# Nanobody design against a betaproteobacterial (p)ppGpp synthetase/hydrolase

An arginine on a helix of the target marked this site, forming a salt bridge with the starting nanobody. The site ran along that helix and onto neighbouring strands. The target sequence came from the bifunctional (p)ppGpp synthetase/guanosine-3',5'-bis(diphosphate) 3'-pyrophosphohydrolase of Betaproteobacteria.

Target: MRERQSERLITADWGRPRDEVFPVDVVVESMDRQGLLRDISEVFSREKINVTAVNTLSKNLQARMAFTLEVHGLDELKRTLALVRDVPGVLSASRR

Starting nanobody: DVQLVESGGGLVQPGGSLRLSCAASGDVFRITNIGWYRQAPGKQRELVATIYSGGAKLYADSVKGRFTISRDNAKNTVYLQMNSLRPEDTAVYYCNAMALSGSGYVVDYWGQGTLVTVSS

Modelled complex:
Amino acid sequence: MRERQSERLITADWGRPRDEVFPVDVVVESMDRQGLLRDISEVFSREKINVTAVNTLSKNLQARMAFTLEVHGLDELKRTLALVRDVPGVLSASRR
Amino acid sequence: DVQLVESGGGLVQPGGSLRLSCAASGDVFRITNIGWYRQAPGKQRELVATIYSGGAKLYADSVKGRFTISRDNAKNTVYLQMNSLRPEDTAVYYCNAMALSGSGYVVDYWGQGTLVTVSS
């Protein structure tokens, strides 16, 4: 189901050819605020980024989140990180 | 459109357990994550747990180690197993699905809510 679901959960409306995806670890550092994780997840949803792992730690109003994302290439990664950096409260987002 | 139907709420004593279910139907191919939010009286709705289509599971710090999110893909159903319940877990629990619409917008779909009360 996961393998089938991954491909079928990507919207068919775009007709995107199935290309190789590459797992990339990214680290997001942010203030720990209400709704932060939801807002970051919205970026991943909008950009059609498959998230395969998450590890988060919140401490003293700050958060560090490690995501494993599947991207088609560096341009998609750069765009996604830029959008995450624009989420209010995010301090940094970078490839690990 | 996606439809979400929750079940499994109720009254339990502190230390008890409940399992919530959320059955999804409709355009489920567009869902990028399904999970649970909760809202206690006078508080903002907060994320409890979500599972991404890619398999990642995200938990609020307040529930880590006590709650487990899982899914049954054959039934398009997501479960929240809630163990070691505390009075502060008392809230209406809402199933939420994030989906990408055909118009390119992210849309949140919400269930009706199911009440969980943790009280002596």

Every structure and effect described here was computed, not measured. Residues are numbered sequentially along each chain, without an antibody numbering scheme. Each step was made from, and compared with, the best design so far, called the reference.

## Step 1: A56D

The predicted verdict on A56D was strongly detrimental. In the binder's CDR2, Ala56 had rested against target Val51, Thr52 and Ala53, whereas the variant could not be placed reliably. Aspartate probably brought too much bulk, and a charge costly to bury, to this close approach.

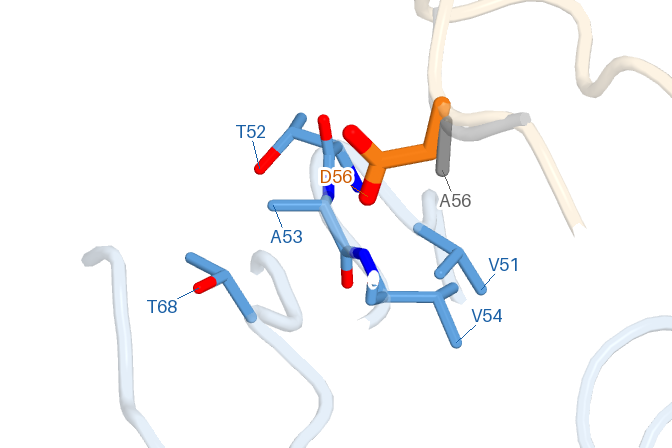
A56D laid onto the earlier pose, with the old side chain gray, the new one orange and target residues, including Val51, Thr52 and Ala53, blue. Here and below, any dashes link polar atoms that lie close in one sampled model; only those that persist from model to model count as bonds in the text.

## Step 2: A56L

A56L seemed to diminish predicted affinity sharply. No dependable pose replaced alanine's fit against the target strand. Because uncharged leucine fared as poorly as aspartate, limited room was the simplest shared explanation, and Ala56 stayed.

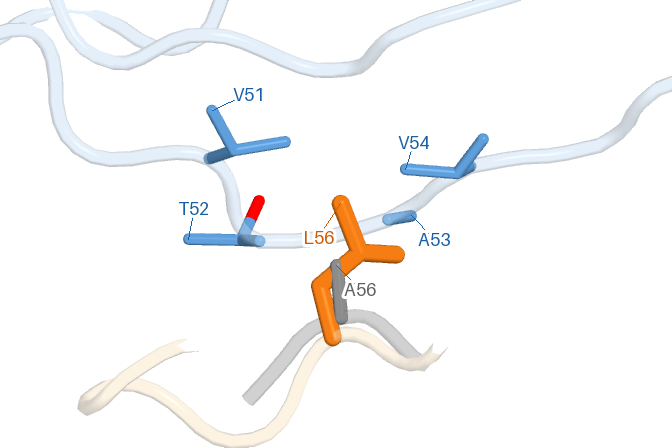
A56L laid onto the earlier pose, beside target Val51 through Val54.

## Step 3: Y52P

With Y52P, the binder's modelled hold on the target loosened greatly. Tyr52 in CDR2 had hydrogen-bonded to target Ser41 and packed against both Ser41 and Val51. Proline offers neither an aromatic ring nor a hydroxyl and may also have distorted the backbone; the variant's placement was uncertain.

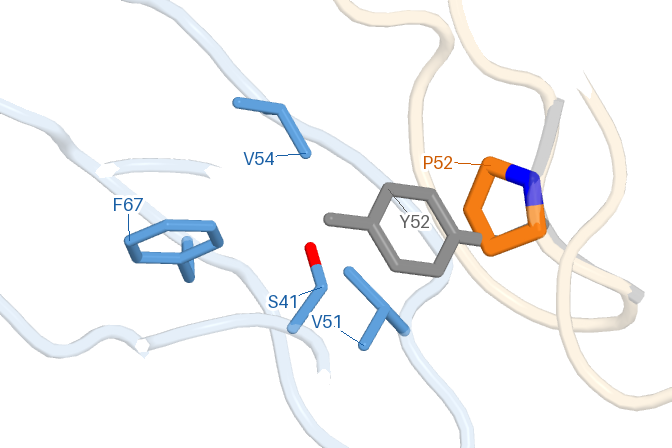
Y52P laid onto the earlier pose, near target Ser41, Val51, Val54 and Phe67.

## Step 4: Y52D+V106L

With Y52D+V106L, the binder was predicted to hold the target far less firmly. The pair removed the CDR2 tyrosine and enlarged Val106 in CDR3, which had lain against target Glu42, Ser45 and Arg46. No credible complex emerged. Losing tyrosine may have been enough, but the leucine's effect could not be separated.

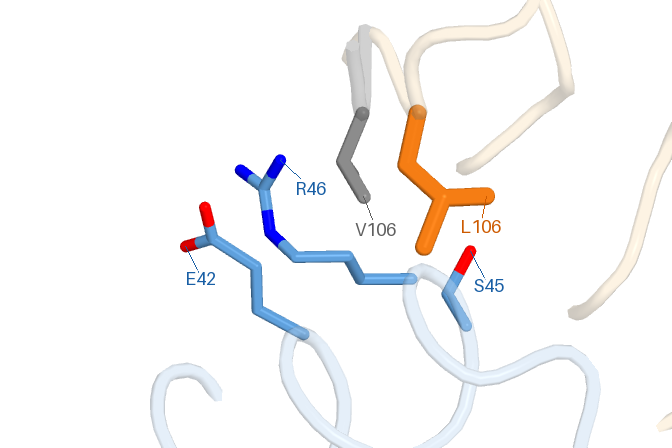
V106L laid onto the earlier pose, against target Glu42, Ser45 and Arg46.

## Step 5: S53E

S53E was likely a major setback for predicted binding. Ser53 in CDR2 had only grazed target Asn50, yet the variant had no reliable pose. That faint contact did not explain so large an effect, although a longer, charged side chain may have been hard to accommodate.

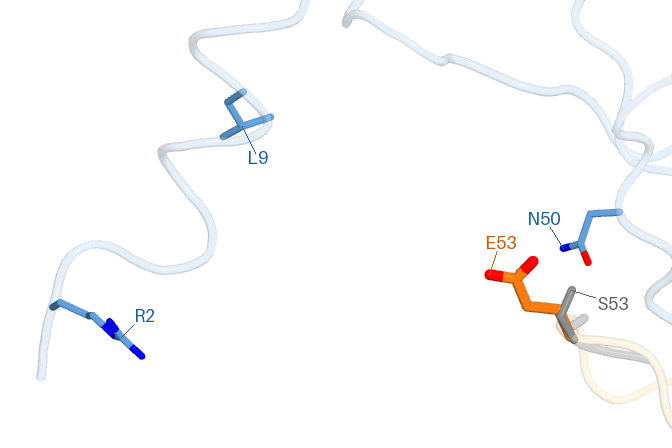
S53E with target Arg2, Leu9 and Asn50.

## Step 6: Y52E

Relative to the reference, Y52E made the computed interaction much weaker. The binder's Tyr52 contacts with target Ser41 and Val51 gave way to an uncertain placement. Glutamate can accept hydrogen bonds, but presumably could not substitute for a ring lying against valine.

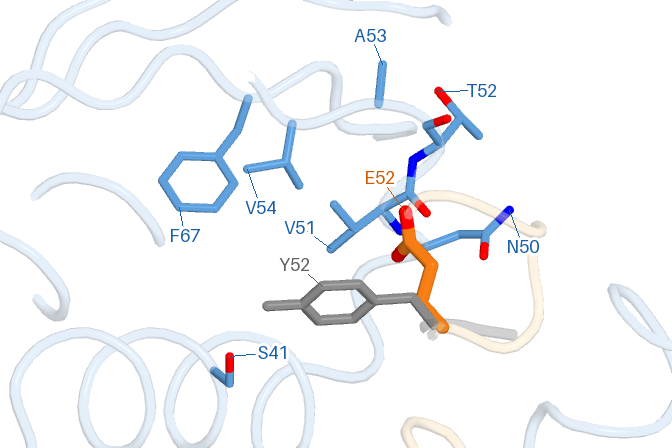
Y52E laid onto the earlier pose, near target Ser41, Val51 and Phe67.

## Step 7: I31V

The computed verdict on I31V was detrimental. Neither residue at this CDR1 position touched the target consistently, but the pose shifted and framework Arg45 lost its backbone hydrogen bond to target Gln34. Isoleucine, which was kept, may have supported the loop from within.

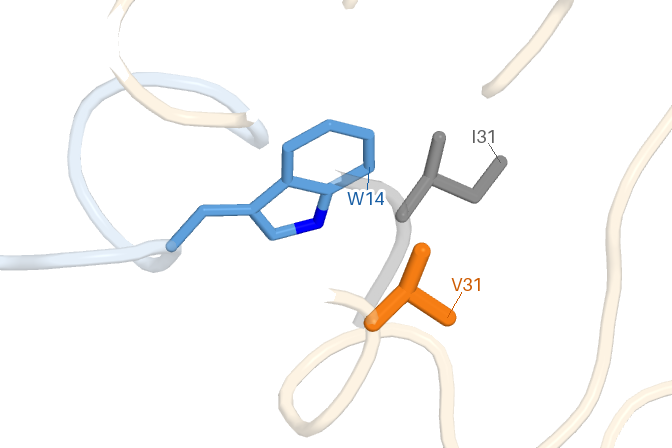
I31V with target Trp14.

## Step 8: Y52R+M98F

Y52R+M98F appeared to cut modelled affinity severely. Besides exchanging the CDR2 tyrosine for a positive charge, it put a rigid ring in place of CDR3 Met98, which had spread across target Arg38, Ser41, Glu42 and Ser45. The variant found no convincing pose, and either replacement could have been responsible.

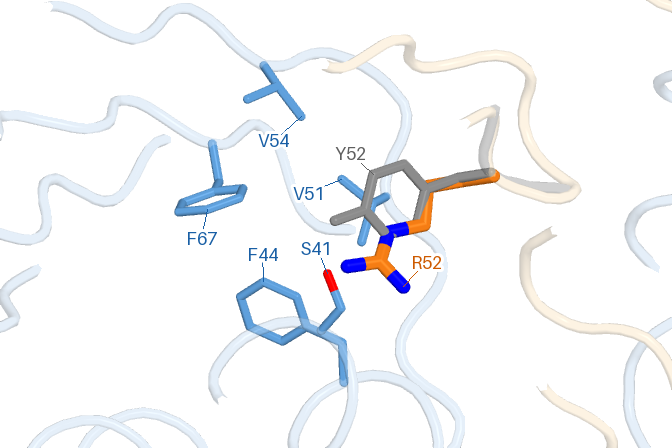
Y52R laid onto the earlier pose, near target Ser41, Phe44 and Val51.

## Step 9: R30N

With R30N, the binder's predicted hold tightened, and the variant became the reference. Neither side chain at this CDR1 position made lasting target contact. The pose shifted and framework Asp61 lost a hydrogen bond to target Ser58, so the contacts did not explain the gain. Removing a positive charge may have eased repulsion from the arginine-rich target.

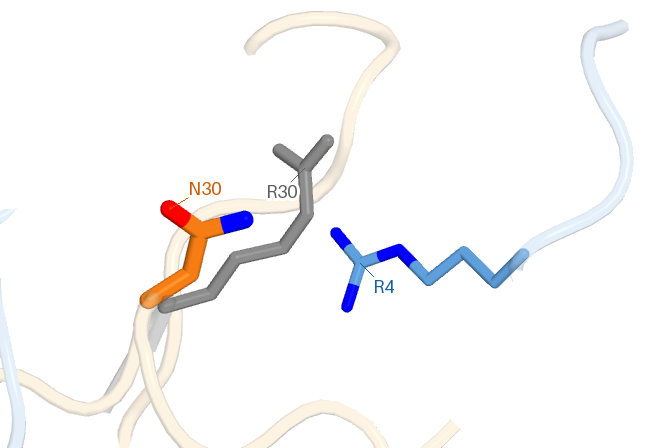
R30N near target Arg4, with the old binder laid onto the new pose.

## Step 10: S103G

With S103G, the modelled binder held the target less firmly. This CDR3 position had no stable target contact before or after. Glycine might have made the loop more flexible and costlier to order, but the contacts offered no explanation.

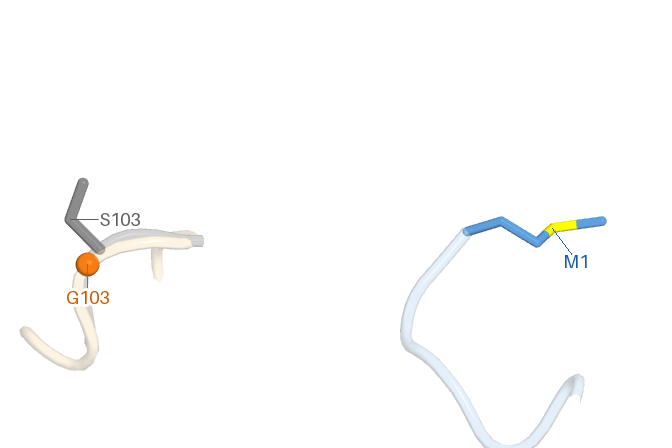
S103G with target Met1.

## Step 11: F29S+K57I

F29S+K57I was a likely improvement in predicted binding, and both replacements were carried forward. In CDR1, Phe29 had brushed target Trp14 and Gly15, while serine made no persistent contact. In CDR2, Ile57 skimmed target Val54 just as lysine had.

Binder Leu58 gained packing against target Thr56, and framework Gln44 lost its packing against target Gln34. Shedding another positive charge or a bulky peripheral ring might have helped, but neither replacement was tested alone.

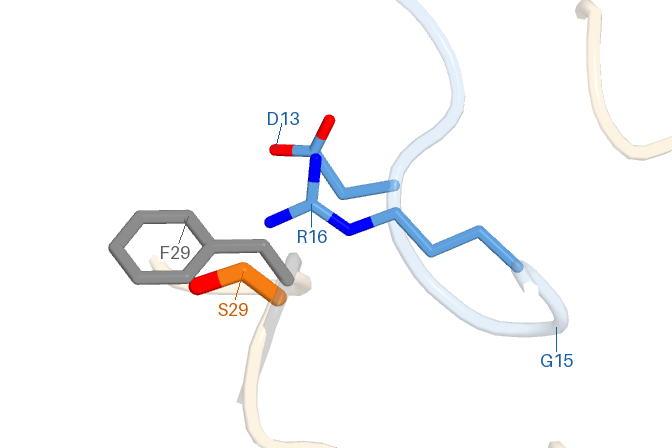
F29S near target Asp13, Gly15 and Arg16.

## Step 12: S53W+A99S

Compared with the reference, S53W+A99S made the predicted interaction far weaker. Ser53 in CDR2 by then packed against target Trp14 and hydrogen-bonded to target Asn50; tryptophan kept both contacts and added packing on Gly15 and Asn50. In CDR3, Ser99 lost alanine's light touch on target Ser45.

Binder Asn33, Tyr37 and Leu47 gained contacts on the target helix. However, binder Ala56 lost its backbone hydrogen bond with target Thr52, and binder Leu58 stopped packing on target Val54 and Thr56. The pair may have pried CDR2 off the strand.

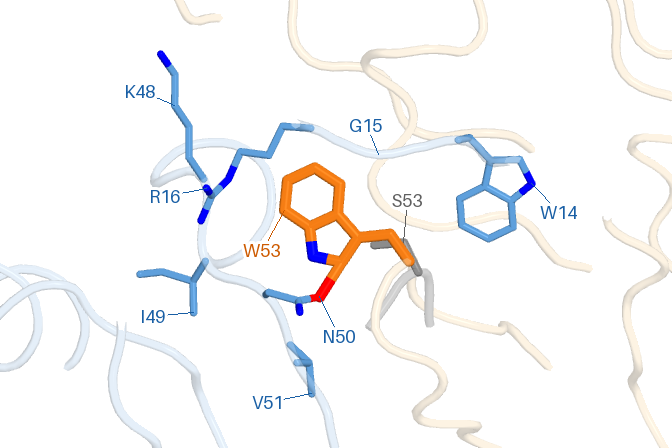
S53W among target Trp14, Gly15, Asn50 and their neighbours.

## Step 13: Y105E

The predicted verdict on Y105E was inconsequential, and the reference stayed. Tyr105 in CDR3 had made no regular target contact. Glutamate just reached target Arg46, and the backbone of binder Gly104 gained a hydrogen bond to that arginine. These contacts were perhaps too exposed to water to add much.

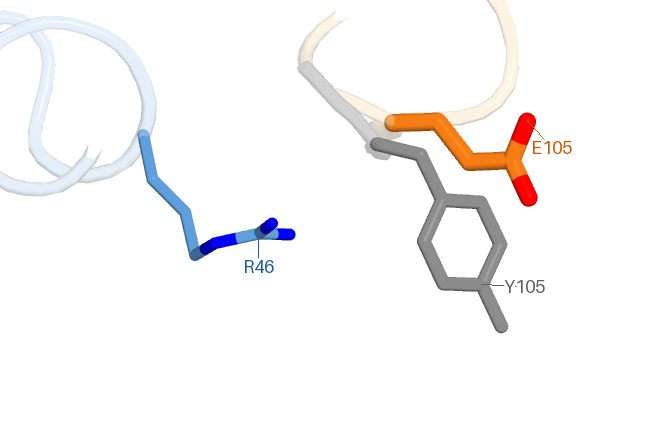
Y105E beside target Arg46.

## Step 14: N30R

N30R seemed to diminish computed affinity greatly. The restored CDR1 arginine, like asparagine, formed no lasting target contact, while binder Ala56 lost packing against target Val54. This reversal agreed with step 9 and suggested an indirect effect through charge or loop shape.

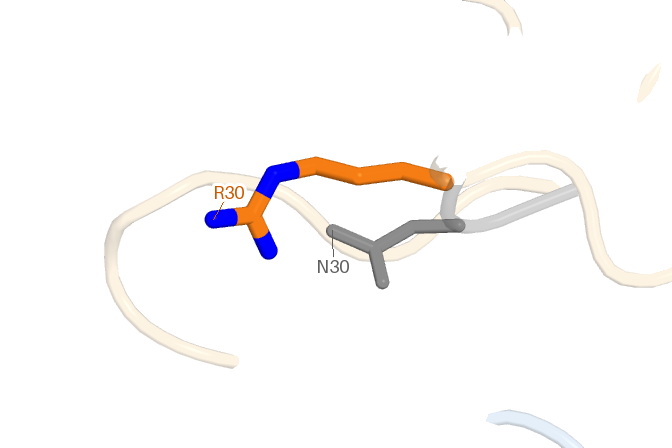
N30R, with no target residue close enough to be drawn.

## Step 15: A99Y

With A99Y, the binder's predicted hold loosened. Ala99 in CDR3 had lightly touched target Ser45; tyrosine did not, and the backbone hydrogen bond between binder Ala56 and target Thr52 disappeared. The ring may have changed how the loops sat without supplying a contact of its own.

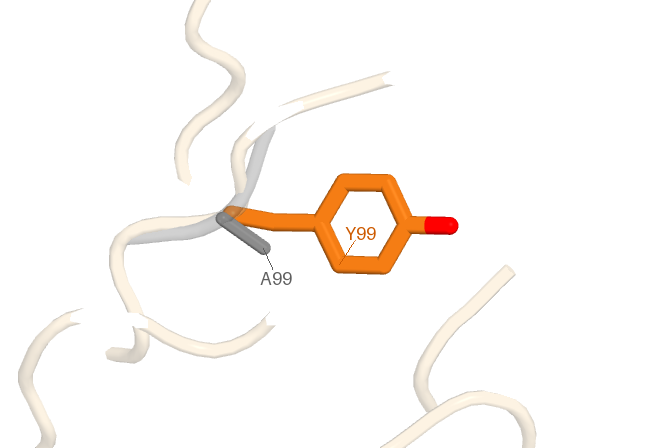
A99Y, with the old binder laid onto the new pose and no target residue near enough to draw.

## Step 16: N33V

With N33V, the binder was predicted to hold the target more firmly, making this the new reference. Asn33 in CDR1 had lacked steady contact, whereas valine grazed target Ser45. A small nonpolar side chain may have sat more comfortably beside the helix.

Framework Gln44 regained packing on target Gln34, binder Gly54 lost its backbone hydrogen bond to target Asn50, and binder Ala56 switched backbone partners from target Thr52 to Val51. Losing the Thr52 bond was therefore not always harmful.

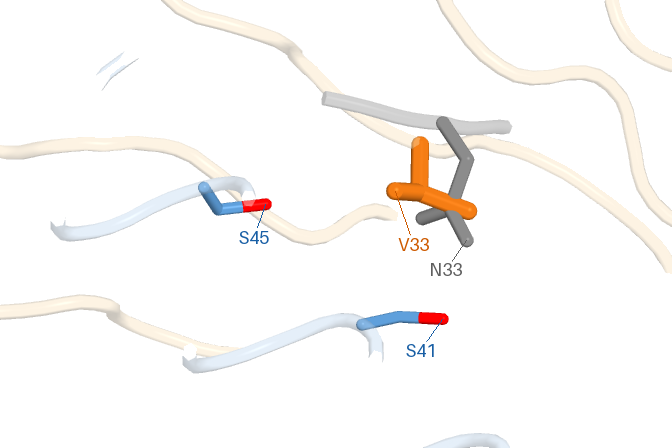
N33V beside target Ser41 and Ser45.

## Step 17: L58F

L58F was likely an improvement in modelled binding and was kept. Leu58 in CDR2 had packed against target Leu37, Val54 and Thr56. Phenylalanine retained Leu37 and Val54 and exchanged Thr56 for Met65. Its broader ring probably covered this hydrophobic patch between helix and strands more fully.

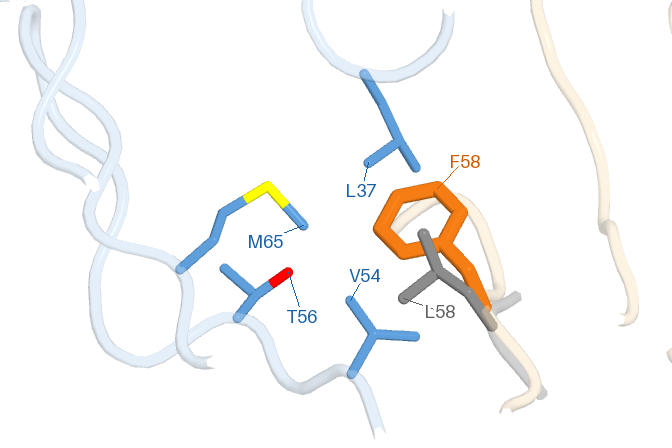
L58F with target Leu37, Val54, Thr56 and Met65.

## Step 18: T32H+Y52M

Relative to the reference, T32H+Y52M made the predicted interaction weaker. His32 in CDR1 preserved threonine's hydrogen bond and packing with target Ser45. Met52 in CDR2 lay against target Leu37 and Val51 but lost tyrosine's contacts with Ser41.

Binder Ser53 gained a hydrogen bond to target Asn50, and the backbones of binder Ser53 and Gly55 bonded to that of target Val51. These additions apparently did not compensate. The lost Ser41 bond was a plausible cause, though histidine could also have contributed.

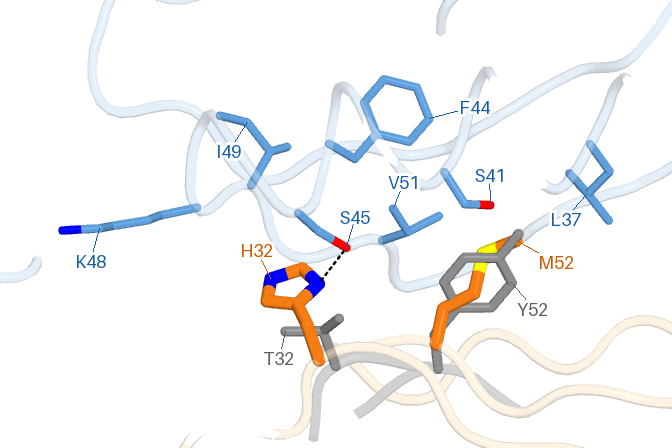
T32H+Y52M with target Leu37, Ser41, Ser45 and Val51.

## The resulting design

The best design came from step 17 and carried F29S+R30N+N33V+K57I+L58F. It was predicted to bind far better than the start, with a confidently modelled interface.

Final nanobody: DVQLVESGGGLVQPGGSLRLSCAASGDVSNITVIGWYRQAPGKQRELVATIYSGGAIFYADSVKGRFTISRDNAKNTVYLQMNSLRPEDTAVYYCNAMALSGSGYVVDYWGQGTLVTVSS

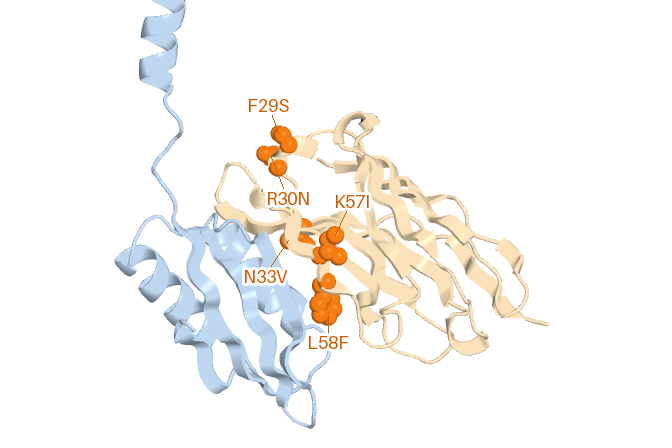
The whole final complex, with the target pale blue, the binder pale orange and side chains that differ from the start as orange spheres.

## What this target wanted from a binder

The predictions favored a closely fitted CDR2: tyrosine at 52 to meet target Ser41 and Val51, small alanine at 56 against target Val51 through Ala53, and phenylalanine at 58 over target Leu37, Val54 and Met65. Framework Leu47 also covered target Leu37, and the final model showed binder Gly54 making a backbone hydrogen bond to target Asn50.

Along the helix, binder Thr32 hydrogen-bonded to target Ser45, and binder Asp108 paired with target Arg38. The nonpolar CDR3 residues Met98, Leu100 and Val106 covered the target from Arg38 to Lys48. None of these positions was varied alone, so their preferences remained inferences from the structure.

Around this core, the predictions favored binder Val33, asparagine over arginine at 30, and Ser29 together with Ile57. They disfavored every variant lacking Tyr52, larger residues at 53 or 56, and the replacements tried at Ile31, Ala99 and Ser103. Despite the target's many arginines, every variant that put an acidic residue into CDR2 was predicted to bind far worse.